The target is a bacterial dinitrogenase iron-molybdenum cofactor biosynthesis domain-containing protein.

Target sequence: MPMRVAIPDWDGHVSPVLDNANRCLLIEIEDGSVIGRETVVLAEGSPSSRALQLVKLRVDVLICCTITHALEAAIASHGVRVIRHICGSVKEVIDAFTVGGMIPQGFIMPGCLRRHREWEPPPE

Starting minibinder: NSIFDTLTKDQLEDMEDLLHAMNYLENIPKPTQSTIDQMEIVKKALKNFIKSLNKGQSDVKKEMKLEVKRVQKTIDEKKKELKLLQQ

Folding the sequences together gives this model.
Amino acid sequence: MPMRVAIPDWDGHVSPVLDNANRCLLIEIEDGSVIGRETVVLAEGSPSSRALQLVKLRVDVLICCTITHALEAAIASHGVRVIRHICGSVKEVIDAFTVGGMIPQGFIMPGCLRRHREWEPPPE
Amino acid sequence: NSIFDTLTKDQLEDMEDLLHAMNYLENIPKPTQSTIDQMEIVKKALKNFIKSLNKGQSDVKKEMKLEVKRVQKTIDEKKKELKLLQQ
């Protein structure tokens, strides 16, 4: 099954704030290759509503810059992997993630390195 | 001793992330209209953060309201910069 990756974007860059972003790029990755991409509109709404939009798009991984803890928790509660504090060129971020499944620390927004972490669900 | 000590860890991180996002946008050379649009988005997020603060966090509210004013001034300055680049 292809992995579906969402990246809120603006002018070829990762959007600074996900909570109010009105669009994202949706990428399909299979066997280390991008096999599909499309731009989708994100409607305004509560954290729960926005999280459900990503779930309905079958997003597996969200790559974003800033995201409030409330929205991050709502998205992660549906099993979506959230990678936050990523900034810079969407093309470069996609290339790095597609190859390694990880995003190098050089893409972390300055000042956020020590707080950078990937959301994980609570242990069962 | 800091007024920010009244914030929860999540509130402090949300605030710091928004401030870093604005700083990132401010340092983009040659702003475009889309740069300015993103600054407006950060301003709205800052206003929402202020609304989420509790009664006992009023000093932080005051400081963040000043930050919103600073952000608006920066937006106005970048709009002038954009007009000059388009001439």

All structures and binding outcomes here are computed by a model, and none is measured.

## Candidate 1: D17Y, Q38A, A45V

With D17Y in the binder's first helix and Q38A and A45V in its second, the modelled interface deteriorates sharply. Asp17 forms salt bridges with target Arg84 and Arg115, which neutral tyrosine cannot do, and Gln38 covers target Trp10 and Pro16, a long reach for alanine. Either loss could matter, but the model cannot place this candidate reliably. The starting design remains the incumbent, the best so far.

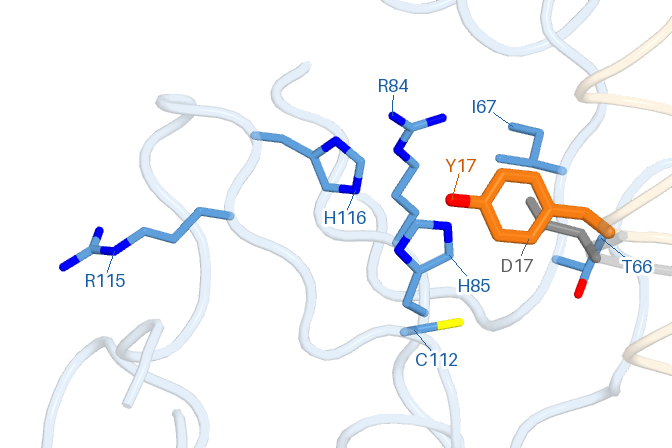
D17Y near target Thr66, Arg84, His85 and Arg115, with the old side chain gray, the new one orange and target residues blue. Here and below, any dashes link polar atoms that lie close in one sampled model; the text follows the consensus of the predictions, so the two can differ.

## Candidate 2: E16R, S34A, A45K

Combining E16R, S34A and A45K gives a far poorer predicted binder. Glu16 pairs with target Arg115, which an arginine might repel, and alanine lacks the hydroxyl of Ser34, a residue that hydrogen-bonds to target Asp11. No dependable complex emerges to test these ideas, and the swaps are dropped.

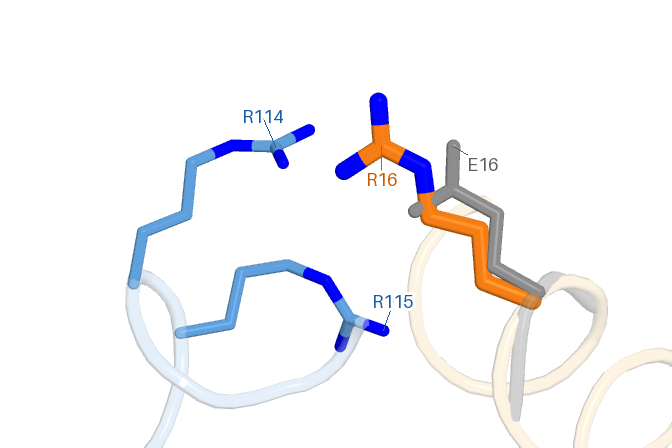
E16R, overlaid on the earlier design's pose, beside target Arg114 and Arg115.

## Candidate 3: A21F, Q38F, K44N

A21F, Q38F and K44N together come out ahead in the prediction. In the first helix, Ala21 only grazes the target, whereas Phe21 rests against its Pro16, Cys65, Cys87 and Met109. Phe38 keeps target Trp10 and Pro16 and adds His13. Wider nonpolar contact plausibly outweighs the lost salt bridge from binder Lys44 to target Glu44. This becomes the incumbent.

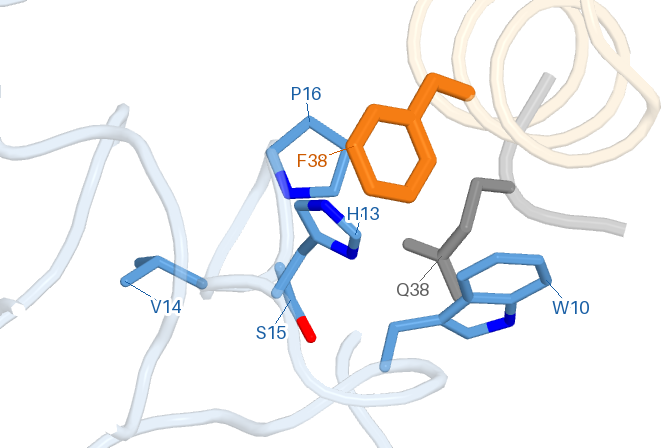
Q38F beside target Trp10, His13 and Pro16.

## Candidate 4: E16W, S34W

Two tryptophans, E16W and S34W, leave predicted binding essentially unchanged. Trp16 gives up the salt bridge to target Arg115 and finds no lasting partner, while Trp34 leans on target His13. The effects may cancel, or both may be small. The incumbent stays.

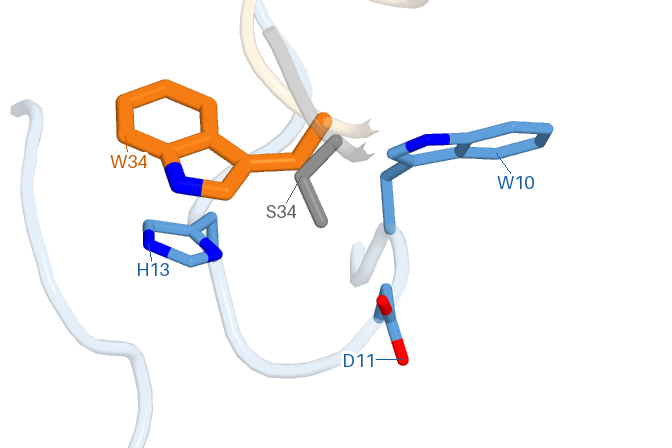
S34W near target Trp10, Asp11 and His13.

## Candidate 5: L18I, F21A, F38K

The swaps L18I, F21A and F38K are predicted to diminish binding greatly. They remove both phenylalanines that meet target Pro16 and put a beta-branched residue, less comfortable in a helix, near target Val17 and Thr66. The candidate's placement is too uncertain to reveal a cause, and it is set aside.

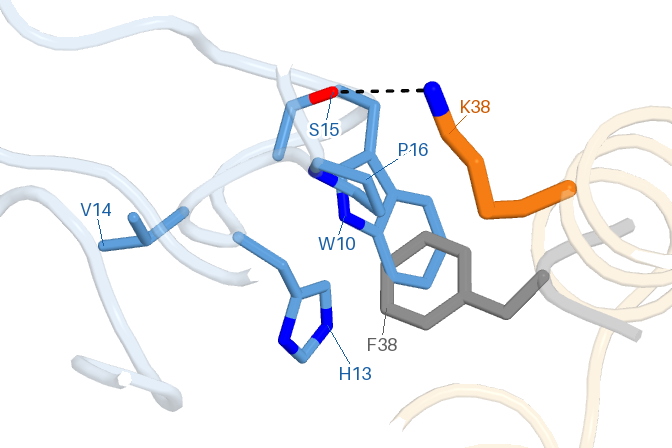
F38K next to target Trp10, His13 and Pro16.

## Candidate 6: H20P

H20P alone falls far behind in the prediction, and is discarded. Binder His20 hydrogen-bonds to target Arg115 from within the first helix. Proline has no backbone amide hydrogen and tends to kink helices, so it probably disturbs a whole row of contacts, though the model offers no trustworthy arrangement to inspect.

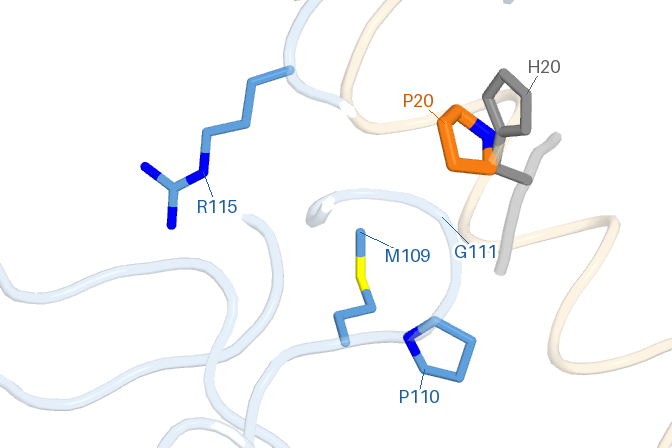
H20P by target Met109, Pro110, Gly111 and Arg115.

## Candidate 7: Y24E, I41V

Under Y24E and I41V, the modelled interface deteriorates severely. Tyr24 lies against target Pro110, and Ile41 against target Trp10, Pro16 and Val17. A charge in place of the ring and a shorter chain at 41 could each thin this nonpolar contact. With no convincing docked structure, that remains inference, and neither swap is kept.

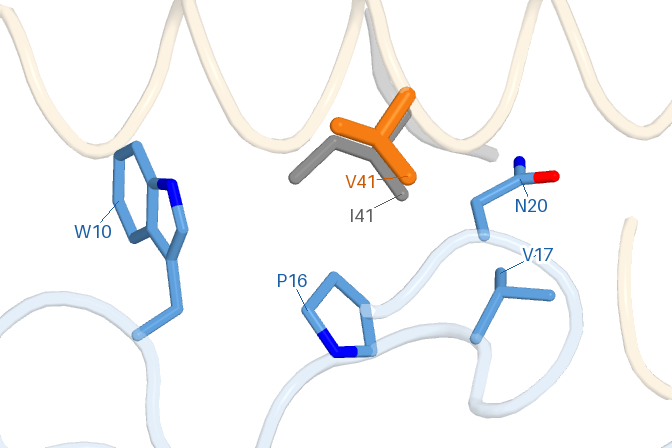
I41V among target Trp10, Pro16, Val17 and Asn20.

## Candidate 8: D14L, A45G

Pairing D14L with A45G yields a much poorer predicted binder. Asp14, in the first helix, touches target Thr68 and hydrogen-bonds to His69, including its backbone. Leucine's side chain cannot make such bonds. Glycine removes the methyl resting on target Val17 and may loosen the second helix. The model finds no reliable fit, and the incumbent holds.

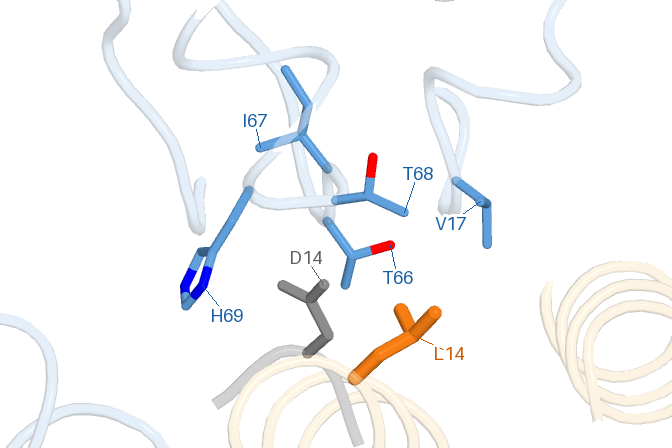
D14L near target Thr66, Thr68 and His69.

## Candidate 9: D14I, F21A, F38R

D14I, F21A and F38R come out far behind in the prediction. Both phenylalanines go, along with the aspartate that hydrogen-bonds to target His69. Losing that polar anchor is a plausible cause, shared with candidate 8, but the complex is too uncertain to apportion blame. Nothing is carried forward.

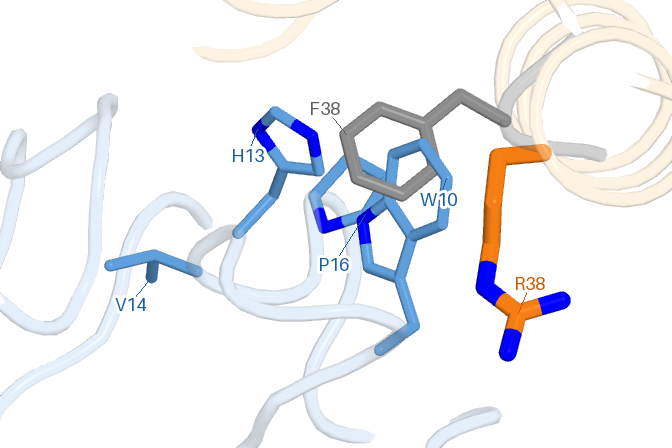
F38R beside target Trp10, His13 and Pro16.

## Candidate 10: H20A

The single swap H20A is predicted to boost binding. The binder loses a hydrogen bond to target Arg115, and Ala20 settles against target Gly111. Glycine leaves its backbone exposed, so a small, helix-favoring methyl may fit there more easily than a ring. This is the new incumbent.

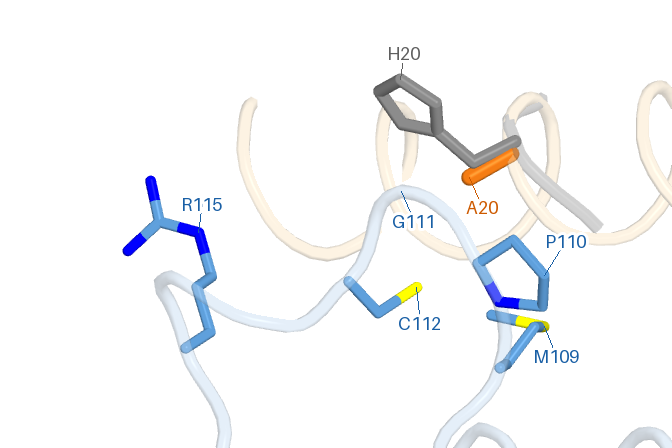
H20A facing target Met109, Gly111 and Arg115.

## Candidate 11: S34I, F38V

With S34I and F38V in the second helix, the modelled interface deteriorates greatly. Val38 retains target Trp10 and Pro16 but falls short of His13, which Ile34 now touches. The contacts hardly explain so large a drop, although two beta-branched residues a turn apart may strain the helix. Both are rejected.

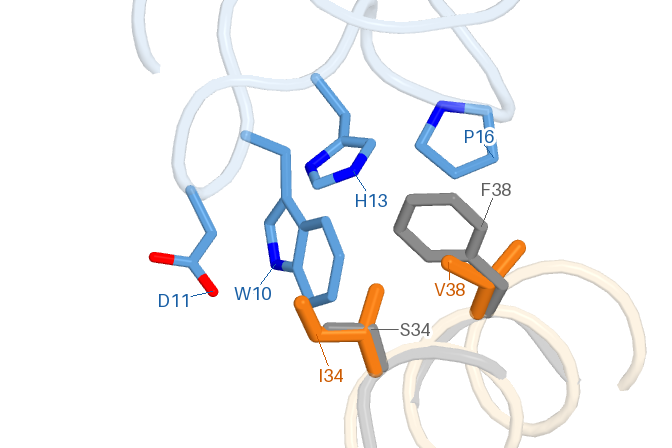
F38V and S34I near target Trp10, Asp11, His13 and Pro16, with the old binder overlaid on the new pose.

## Candidate 12: D10L, D14Y, I41V

D10L, D14Y and I41V make a far poorer predicted binder. Leu10 and Tyr14 both contact target His69, but the binder shifts and its Glu13 loses a hydrogen bond to that histidine. Val41 leaves target Pro16 and Val17 for Leu18 and Asn20. The new contacts seem not to compensate for the displacement, so the incumbent stands.

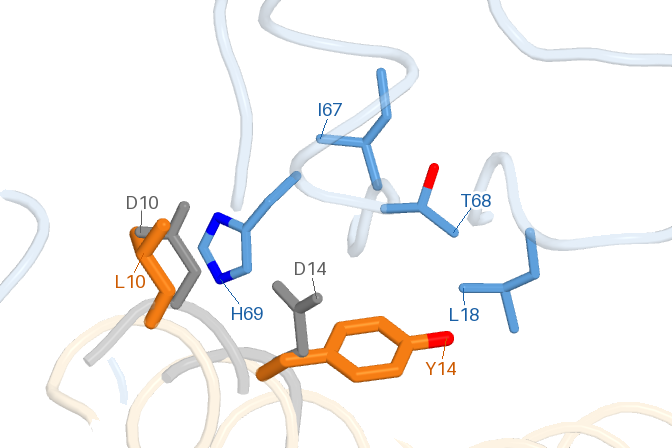
D14Y and D10L around target Thr68 and His69.

## Candidate 13: E13D, E16D, A20V

The first-helix swaps E13D, E16D and A20V trail the incumbent in the prediction and are dropped. Asp13 still touches target His69 but lacks glutamate's hydrogen bond, perhaps because it is one carbon shorter. Asp16 only brushes target Arg115, and Val20 meets target Gly111 as alanine does. All three new residues also favor helices less.

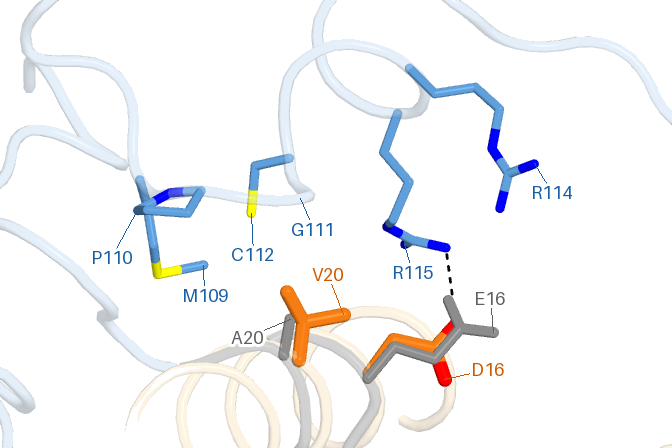
A20V and E16D near target Gly111, Arg114 and Arg115.

## Candidate 14: D10E, E13D, D37R

Together, D10E, E13D and D37R are predicted to diminish binding. Glu10 preserves the contact with target His69, and Arg37, in the second helix, the one with target Trp10. Asp13 again loses the hydrogen bond to target His69, making it the likeliest cause, though it is never tested alone. The incumbent is retained.

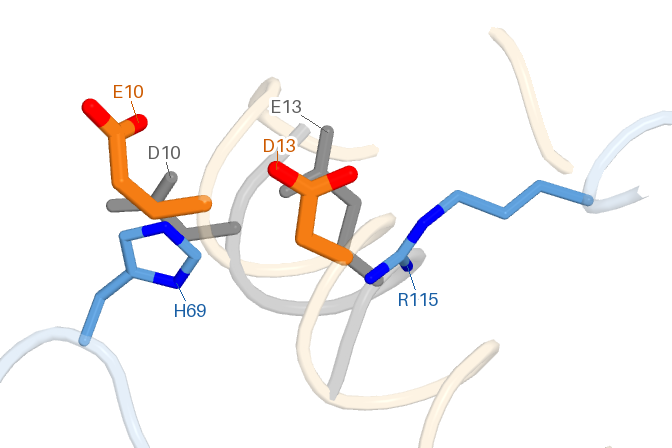
E13D and D10E with target His69 and Arg115.

## Candidate 15: F21A, F38R

With F21A and F38R, the modelled interface improves, and the pair is adopted. Arg38 covers target Trp10, His13 and Pro16 as phenylalanine does, its long chain and flat tip being well suited to rings. Ala21 keeps only target Met109, but binder Leu18, Ala20 and Tyr24 gain target Thr66, Met109 and Cys87, respectively, suggesting that the first helix seats more snugly.

Candidate 9 contains the same pair, but with Ile14 and His20. Either or both of those residues could explain its opposite outcome.

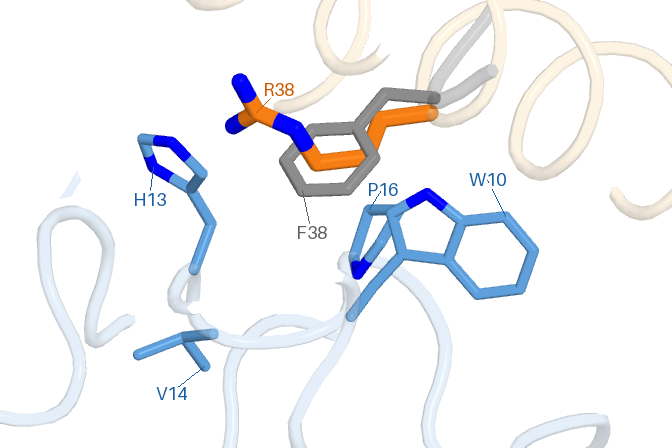
F38R alongside target Trp10, His13, Val14 and Pro16.

## Candidate 16: L18N

On its own, L18N gives a poorer predicted binder. Leu18 presses against target Thr66, while the shorter, polar asparagine scarcely reaches it. The salt bridge from binder Glu16 to target Arg115 also disappears. Leucine's nonpolar bulk appears to steady this part of the first helix, and it stays.

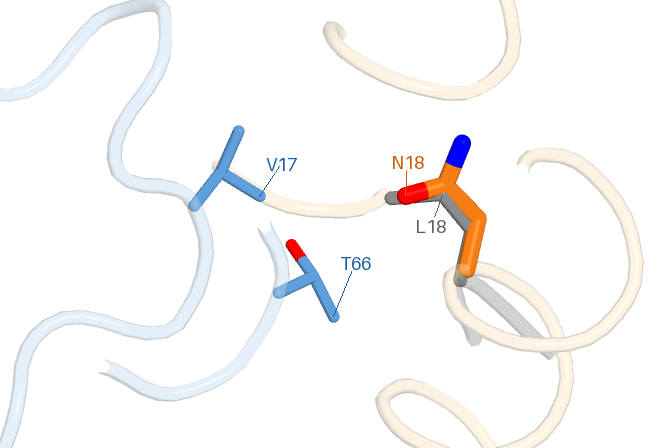
L18N near target Val17 and Thr66.

## Candidate 17: L18V, A20I, R38E

L18V, A20I and R38E come out behind in the prediction. Val18 loses target Thr66, Glu38 loses target His13, and the bulkier Ile20 touches target Met109 and Gly111. The binder shifts, breaking its Asp17 salt bridge to target Arg84. Any of these changes might contribute, and no swap is kept.

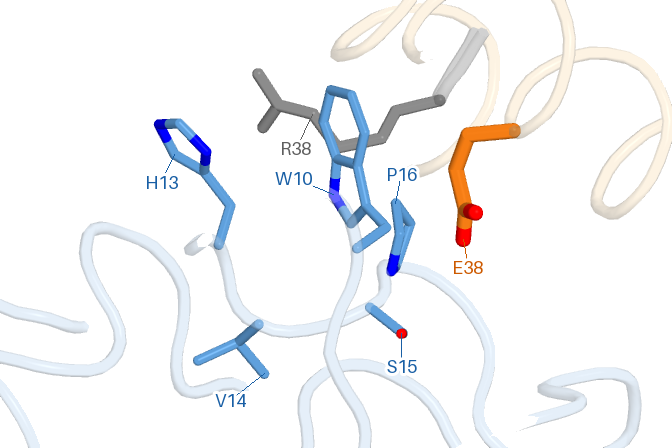
R38E by target Trp10, His13 and Pro16.

## Candidate 18: F4N, D17G

The modelled interface deteriorates with F4N and D17G. Position 4, in a binder loop, has no stable target contact before or after. Gly17 forfeits the salt bridges to target Arg84 and Arg115 and the hydrogen bond to His85, which points to the missing carboxylate as the probable cause. The incumbent carries on.

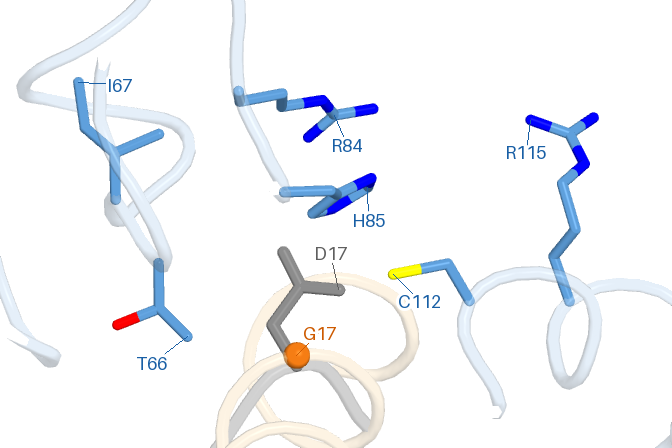
D17G near target Thr66, Arg84, His85 and Arg115.

## Candidate 19: I41M, N44K

I41M and N44K produce a better predicted binder, and both are kept. Met41 retains target Trp10 and Pro16, gives up Val17 and makes a backbone hydrogen bond with Asn20, which Lys44 only skims. Binder Leu25 gains target Pro16, and binder Asp37 now hydrogen-bonds to target Trp10. Flexible methionine may let the second helix settle, though the two swaps are not separated.

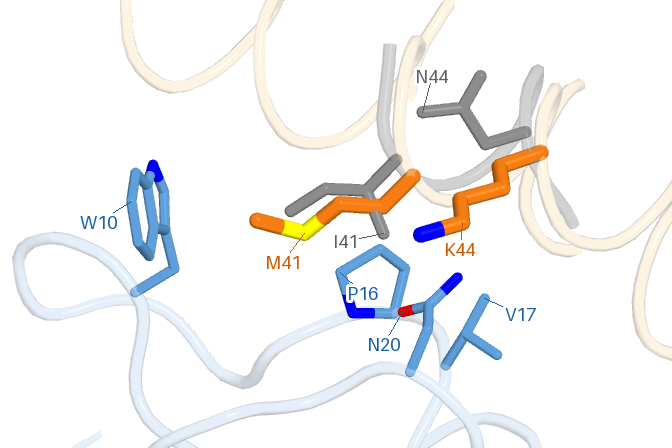
I41M and N44K near target Trp10, Pro16, Val17 and Asn20.

## The resulting design

Candidate 19 is the best overall, a far better predicted binder than the start, with a confidently modelled interface. Positions 21 and 44 have reverted, leaving H20A, Q38R and I41M as the net swaps.

Final sequence: NSIFDTLTKDQLEDMEDLLAAMNYLENIPKPTQSTIDRMEMVKKALKNFIKSLNKGQSDVKKEMKLEVKRVQKTIDEKKKELKLLQQ

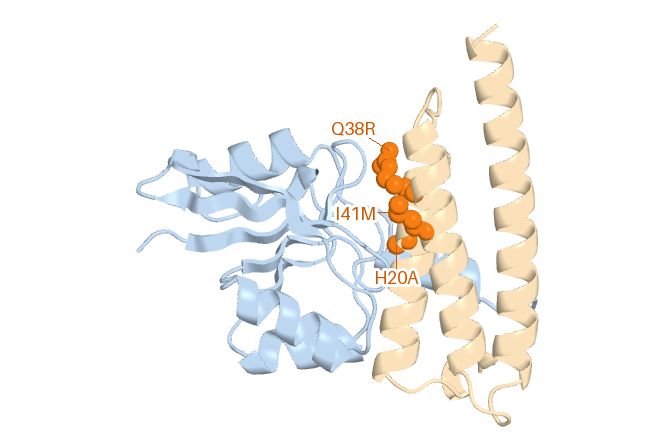
The final complex, with the target pale blue, the binder pale orange and side chains that differ from the start as orange spheres.

## What this target wants

On the binder's first helix, the predictions favor Asp14 at target Thr68 and His69, Asp17 at target Arg84 and His85, and glutamate over aspartate at 13. They favor Leu18 against target Thr66, small alanines at 20 and 21 beside target Met109, and Tyr24 over target Cys87 and Pro110.

On the second helix, they favor long side chains across target Trp10 and Pro16: Arg38, which also reaches target His13, and Met41. Binder Asp37 adds a hydrogen bond to target Trp10, and Ala45 a small contact with target Val17.

The predictions argue against proline at 20 and asparagine at 18. Less directly, since these swaps come only in combinations, they discourage replacing Asp14, Asp17 or Ala45, enlarging Ala20, or putting valine at 38 or 41.